Designing a minibinder against a single-stranded DNA-binding protein

The starting design was an 88-residue helical minibinder that laid its first and third helices against the strands of its target, a single-stranded DNA-binding protein from Oxalobacteraceae. All structures and outcomes here come from computation, and no affinity was measured.

Target sequence: MSAPADNKNKALISGRIDAIRSYSTQGGERYETRVIQPAADQYSSPSAVAITSKKRIGGKGEDINVLVTVAGFKDSWTDKSSGEVQQTARNTLYAVE

Starting design: SPPLTREQRMAAFLSDMVDMIKSLARARRAGRPPRPTARDRRLLGSMSLDEQEQVLENVRNAFSPGSEEARVAEEYLAAARRARAAAQ

A model of the two together, with the target as the first chain:
Amino acid sequence: MSAPADNKNKALISGRIDAIRSYSTQGGERYETRVIQPAADQYSSPSAVAITSKKRIGGKGEDINVLVTVAGFKDSWTDKSSGEVQQTARNTLYAVE
Amino acid sequence: SPPLTREQRMAAFLSDMVDMIKSLARARRAGRPPRPTARDRRLLGSMSLDEQEQVLENVRNAFSPGSEEARVAEEYLAAARRARAAAQ
Repeated sequence: MSAPADNKNKALISGRIDAIRSYSTQGGERYETRVIQPAADQYSSPSAVAITSKKRIGGKGEDINVLVTVAGFKDSWTDKSSGEVQQTARNTLYAVE
Repeated sequence: SPPLTREQRMAAFLSDMVDMIKSLARARRAGRPPRPTARDRRLLGSMSLDEQEQVLENVRNAFSPGSEEARVAEEYLAAARRARAAAQ
């Protein structure tokens, strides 16, 4: 492996916290932090991403830089109009403490 | 409180499995057999084998190749795959 192994499936998320919510799971509390990302350059648009974590990342309005792991899960559903099964990948951004 | 969405469920499984794998790898580095706790067994039992496979693939990929964590995750992934094959 020529690439740094610690960076596999990682992304640095920079932006401002726009919303935070928490929910309980069998494994304890989880936080979902919505971050508004400014455009990276003239060829990209601002975006919003949600980060899941076990610990609160920060407060609403706070500017942050967080390294996340990108996970992908298959998802499928039946299109009501066509009756066809559709498949996609859904991404989850997980912040390691 | 509302039921968890699938996305919330899978994210929780992922984070819990990362913790489980880290703990098992720590035991192996210390020279002890990696033994899942009662909490770990409940976590595994709460997932279908398909969910286990998907979660474990992501956990393995989150750790450096050659790390103890990646090795332990691969072992659990192989076990989940064998169990799925046997159930078909």

Helix 1 ran across the target's Tyr23, Thr25, Thr52, Phe73 and Tyr94, while its Asp16 and Asp19 formed salt bridges with the target's Arg30 and Lys54. From helix 3, Gln54 and Asn58 hydrogen-bonded to the backbone of the target's Lys74 and Gly72. Each mutant was made from, and compared with, the incumbent, the top-ranked design at that point. Swaps always refer to binder residues.

The first mutant, Leu14→Tyr/Ser15→Tyr in helix 1, ranked higher and became the incumbent. Tyr14 settled against the target's Tyr94, which leucine had only grazed. Tyr15 gave up serine's hydrogen bond to the target's Arg30 but spread over Arg30, Thr52, Ser53, Lys54, Tyr94 and Glu97, and hydrogen-bonded to the backbone of Thr52 and Ala95. The added burial probably outweighed losses such as the salt bridge from binder Asp16 to target Lys54.

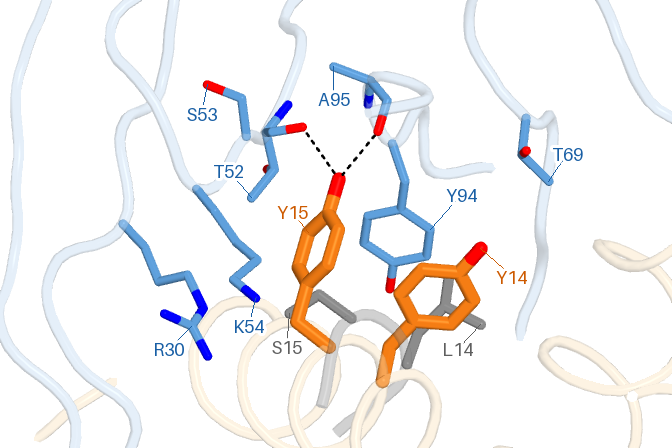
Leu14→Tyr and Ser15→Tyr, with old side chains in gray, new ones in orange, and target residues including Arg30, Thr52, Lys54 and Tyr94 in blue. Only one of the repeated predictions is pictured each time, with dashes for its possible hydrogen bonds; a bond that most other predictions lack is treated as absent in the text.

Glu7→Leu/Asp19→Glu, also in helix 1, was predicted to be harmless and was not kept. Leu7 traded the incumbent's salt bridge to the target's Arg90 for nonpolar contact with Phe73 and Arg90, perhaps an even exchange. Glu19 preserved the bridge to the target's Lys54.

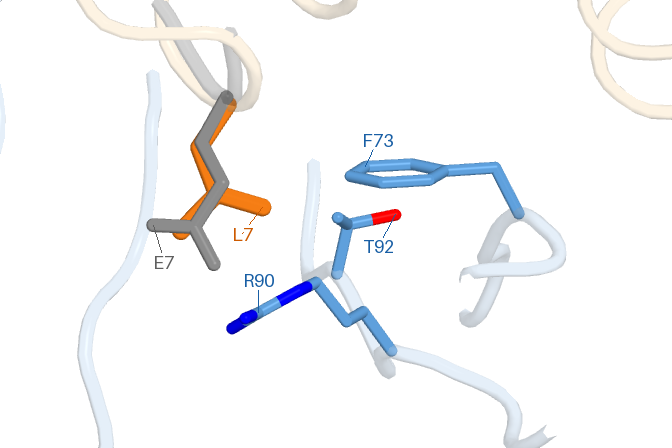
Glu7→Leu beside the target's Phe73, Arg90 and Thr92.

Arg39→Gln/Asn58→Ser/Pro65→Ala was predicted to weaken binding. Asn58 had rested on the target's Ala71 and bonded to the Gly72 backbone, and the shorter serine lost that bond. Position 39 in helix 2 lost a faint contact with target Gly27, and position 65, in a loop, loosened from target Asp6. The missing hydrogen bond is a plausible cause, though not an isolated one.

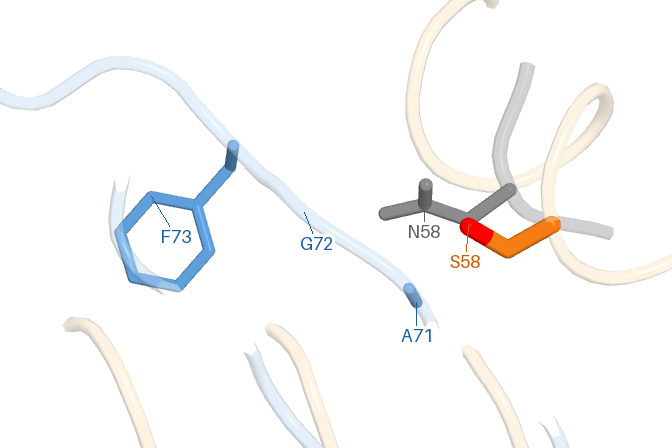
Asn58→Ser near the target's Ala71, Gly72 and Phe73.

With Met10→Phe/Gln52→Arg, predicted binding was stronger, and both swaps were carried forward. Phe10 in helix 1 lay against the target's Phe73, as methionine had, and a rigid ring may suit that aromatic partner better. Binder position 52 in helix 3 stayed clear of the target, although an indirect effect is possible.

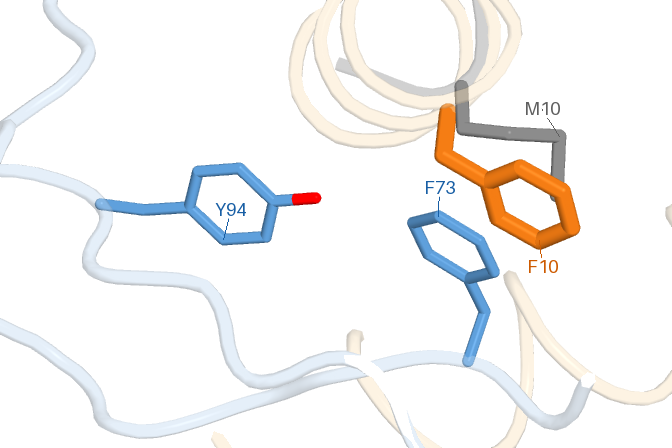
Met10→Phe with the target's Phe73 and Tyr94.

Ala12→Ser/Asp19→Lys/Pro65→Val ranked far lower. Ser12 still met the target's Thr25, and loop position 65 remained marginal. The clearest change was at position 19, where lysine broke the salt bridge to the target's Lys54 and brought positive charge to an already basic patch.

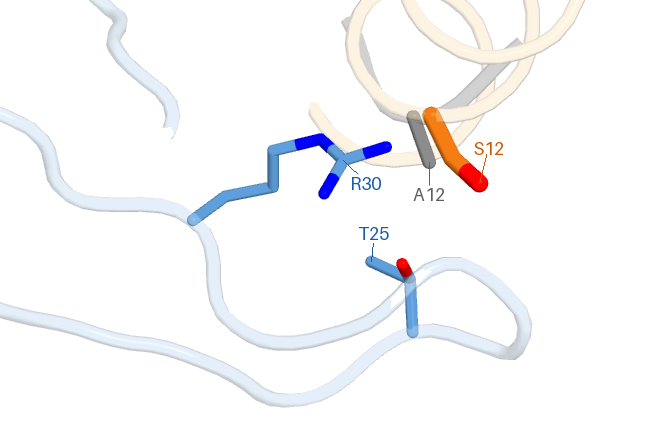
Ala12→Ser near the target's Thr25 and Arg30.

Ala11→Met/Ala62→Phe was predicted to destabilize the complex greatly. The binder could no longer be placed reliably, so its new contacts are unknown. Ala11 in helix 1 had nestled against the target's Thr52 and Tyr94, and the backbone of Ala62 in helix 3 had hydrogen-bonded to the target's Lys10. Either spot may lack room for a large side chain.

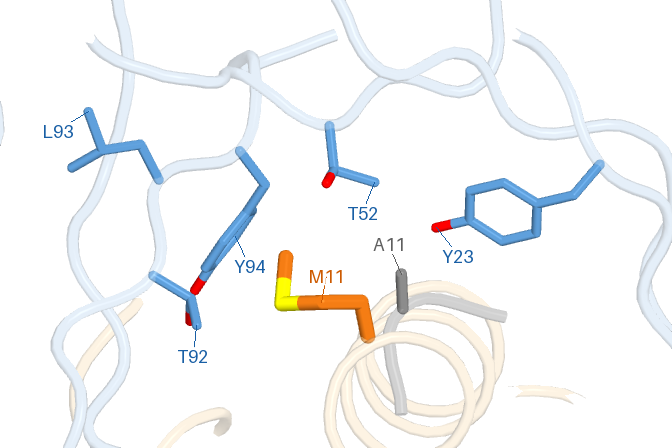
Ala11→Met among the target's Tyr23, Thr52, Thr92 and Tyr94.

Ile21→Val/Ala62→Gly left the ranking about level, and the incumbent stayed. Position 21 in helix 1 lay away from the target. Gly62 kept the hydrogen bond to the target's Lys10, as expected for a bond made through the backbone.

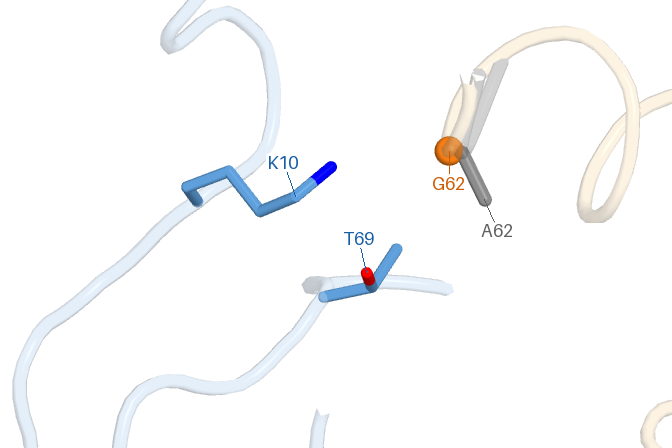
Ala62→Gly beside the target's Lys10 and Thr69.

For Phe10→Leu/Ala11→Ile, predicted binding was much weaker. Again the binding arrangement was too uncertain to interpret. Leucine removed the ring that had faced the target's Phe73, and branched isoleucine may have crowded the target's Thr52 and Tyr94.

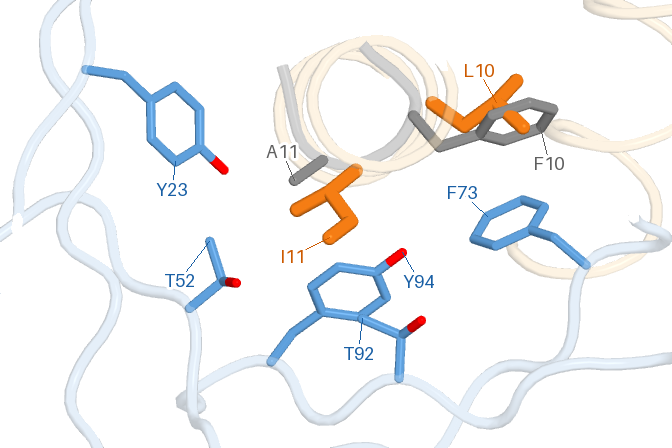
Phe10→Leu and Ala11→Ile with the target's Thr52, Phe73 and Tyr94.

Arg6→Pro/Arg39→Glu was predicted to be very harmful. Arg6 in helix 1 had leaned on the target's Phe73 and bonded to the Lys74 backbone, whereas proline only brushed Phe73. Glu39 lost arginine's glancing contacts with target Gln26 and Gly27. Reduced cover of Phe73 may have mattered, as may proline's constraint on the backbone.

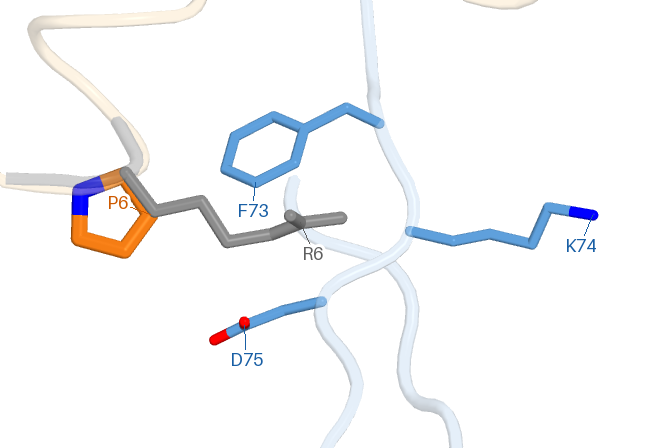
Arg6→Pro near the target's Phe73, Lys74 and Asp75.

Phe10→Arg/Ala11→Glu/Ser64→Asp ranked much lower. Arg10 stayed on the target's Phe73 and paired with Asp75, while Glu11 hydrogen-bonded to the target's Tyr23 and Thr52 but sat close to the like-charged Glu32. Loop residue Asp64 drew back from target Asp6, and binder Arg6 lost its hold on target Phe73 and Lys74. New polar bonds probably could not repay the repulsion and the cost of burying charges.

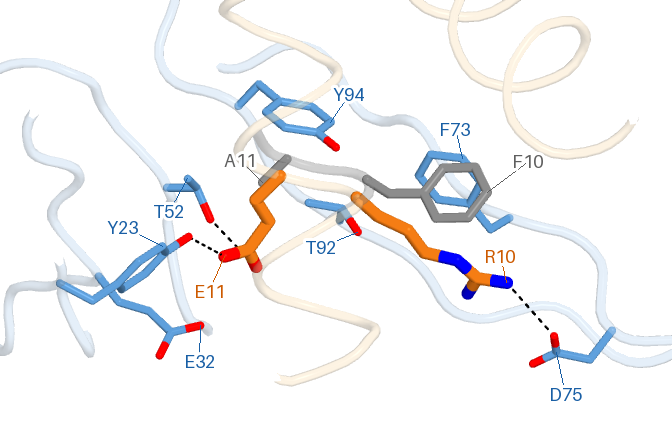
Phe10→Arg and Ala11→Glu among the target's Tyr23, Glu32, Thr52, Phe73 and Asp75.

Predicted binding was weaker for Phe10→Ile/Asp16→Glu. Ile10 still reached the target's Phe73, but without an aromatic face. Glu16 lay against target Gly27 instead of forming aspartate's salt bridge to Arg30, and binder Tyr15 slipped off the side of target Thr52. Either swap could be responsible.

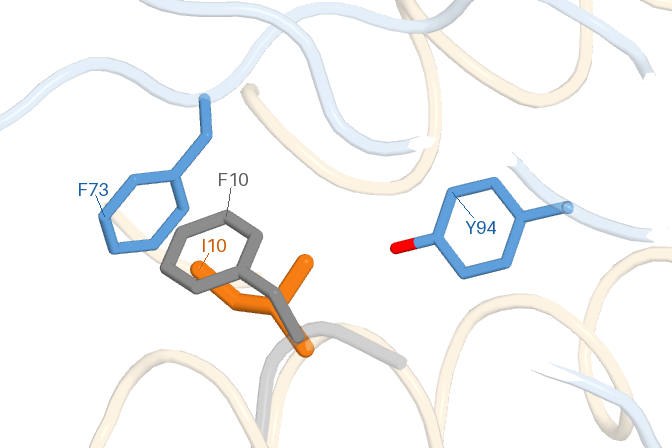
Phe10→Ile with the target's Phe73 and Tyr94.

Arg6→Ile/Phe13→Trp/Gly45→Ala was predicted to stabilize the complex and became the incumbent. Ile6 kept the contact with the target's Phe73 without arginine's bond to Lys74, so that bond was evidently dispensable here. Trp13 in helix 1 and Ala45 in helix 2 did not engage the target. They may have firmed up the binder's fold, since alanine favors helices more than glycine does, but the contacts do not explain the gain.

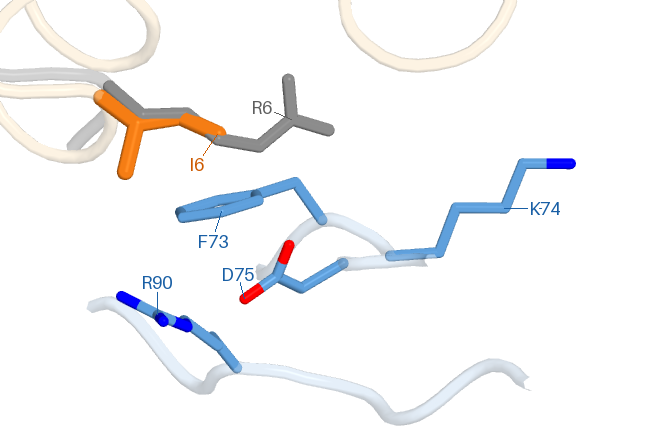
Arg6→Ile near the target's Phe73, Lys74, Asp75 and Arg90.

Phe10→Trp/Tyr14→Leu/Asp19→His ranked far below the incumbent. The binder shifted, with Trp10 still on the target's Phe73 and Leu14 meeting the target's Ala71, Thr92 and Tyr94. His19 lost the salt bridge to target Lys54, and binder Ile6 and Glu7 came off Phe73. The bulkier tryptophan may have displaced the helix, and new contacts elsewhere did not compensate.

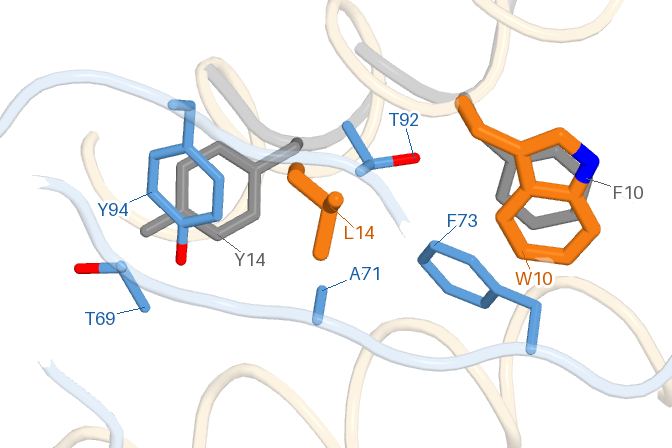
Phe10→Trp and Tyr14→Leu with the target's Ala71, Phe73, Thr92 and Tyr94.

Phe10→Met/Ala45→Gly/Asn58→Thr was predicted to weaken binding sharply. Met10 still touched the target's Phe73 and Gly45 remained outside the interface, but both undid earlier swaps. Thr58, like serine before it, failed to bond to the target's Gly72, suggesting that asparagine's longer amide suits this exposed backbone.

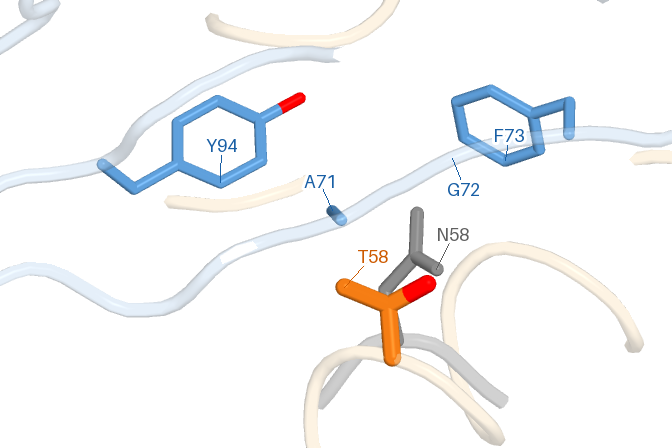
Asn58→Thr near the target's Ala71, Gly72, Phe73 and Tyr94.

Tyr15→Phe/Lys22→Arg/Asn61→His ranked about the same and was not adopted. Phe15 covered the same target surface without tyrosine's hydrogen bonds, which suggests that the ring matters more than the hydroxyl. However, His61 in helix 3 may have offset a loss, since it bonded to the target's Asn9 and took over binder Ala62's backbone bond to Lys10. Position 22 in helix 1 still only skimmed target Glu97.

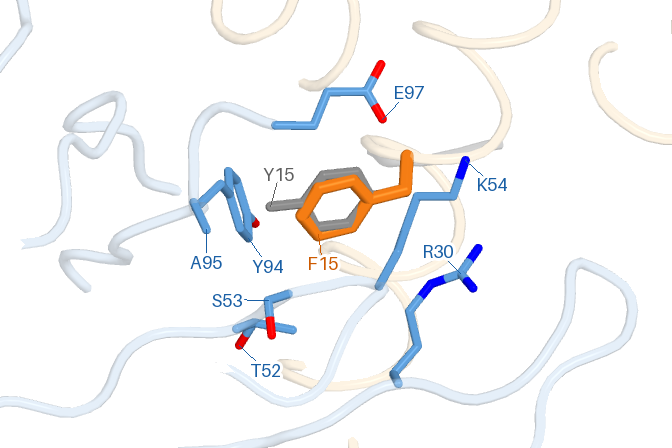
Tyr15→Phe among the target's Arg30, Thr52, Ser53, Lys54 and Tyr94.

Tyr15→Leu/Ala62→Lys was predicted to be severely harmful. Leu15 reached only the target's Arg30 and Lys54, leaving Thr52, Ser53 and Tyr94 and losing the hydrogen bonds. Lys62 lost the backbone bond to the target's Lys10 and put a like charge near it. Both changes probably cost something.

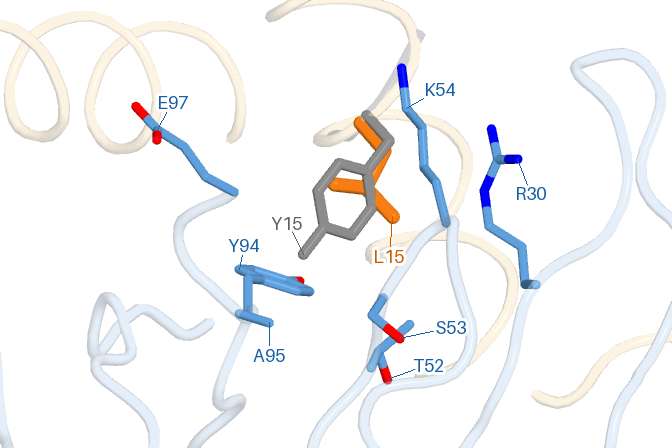
Tyr15→Leu among the target's Arg30, Thr52, Ser53, Lys54 and Tyr94.

The best design overall carried Arg6→Ile/Met10→Phe/Phe13→Trp/Leu14→Tyr/Ser15→Tyr/Gly45→Ala/Gln52→Arg. It ranked far higher than the start, with a confidently predicted interface.

Final design: SPPLTIEQRFAAWYYDMVDMIKSLARARRAGRPPRPTARDRRLLASMSLDEREQVLENVRNAFSPGSEEARVAEEYLAAARRARAAAQ

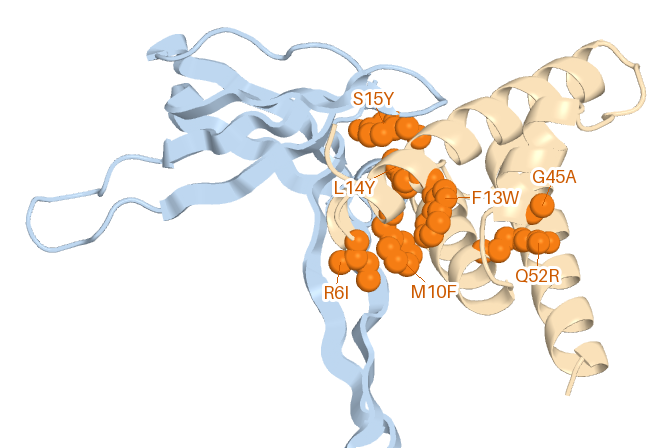
The whole final complex, with the target in pale blue, the binder in pale orange and side chains that differ from the start as orange spheres.

The predictions favor a binder whose first helix presents aromatic rings to this target: phenylalanine at position 10 against the target's Phe73, tyrosine at 14 against Tyr94, and tyrosine or phenylalanine at 15 across Arg30, Thr52, Ser53, Lys54 and Tyr94. Isoleucine at binder position 6 fits beside the target's Phe73. Around this core, they favor aspartate at 16 for the target's Arg30, either acid at 19 for Lys54, and asparagine at 58 for the Gly72 backbone. Small residues suit the tight spots, with alanine at binder position 11 and alanine or glycine at 62.

The changes to avoid are bulk or charge at 11 and 62, proline at 6, loss of the acid at 19, a shorter side chain at 58, leucine at 15, and replacement of Phe10, even by tryptophan. Because every mutant combined swaps, these preferences are inferred from patterns across mutants, and none was tested alone.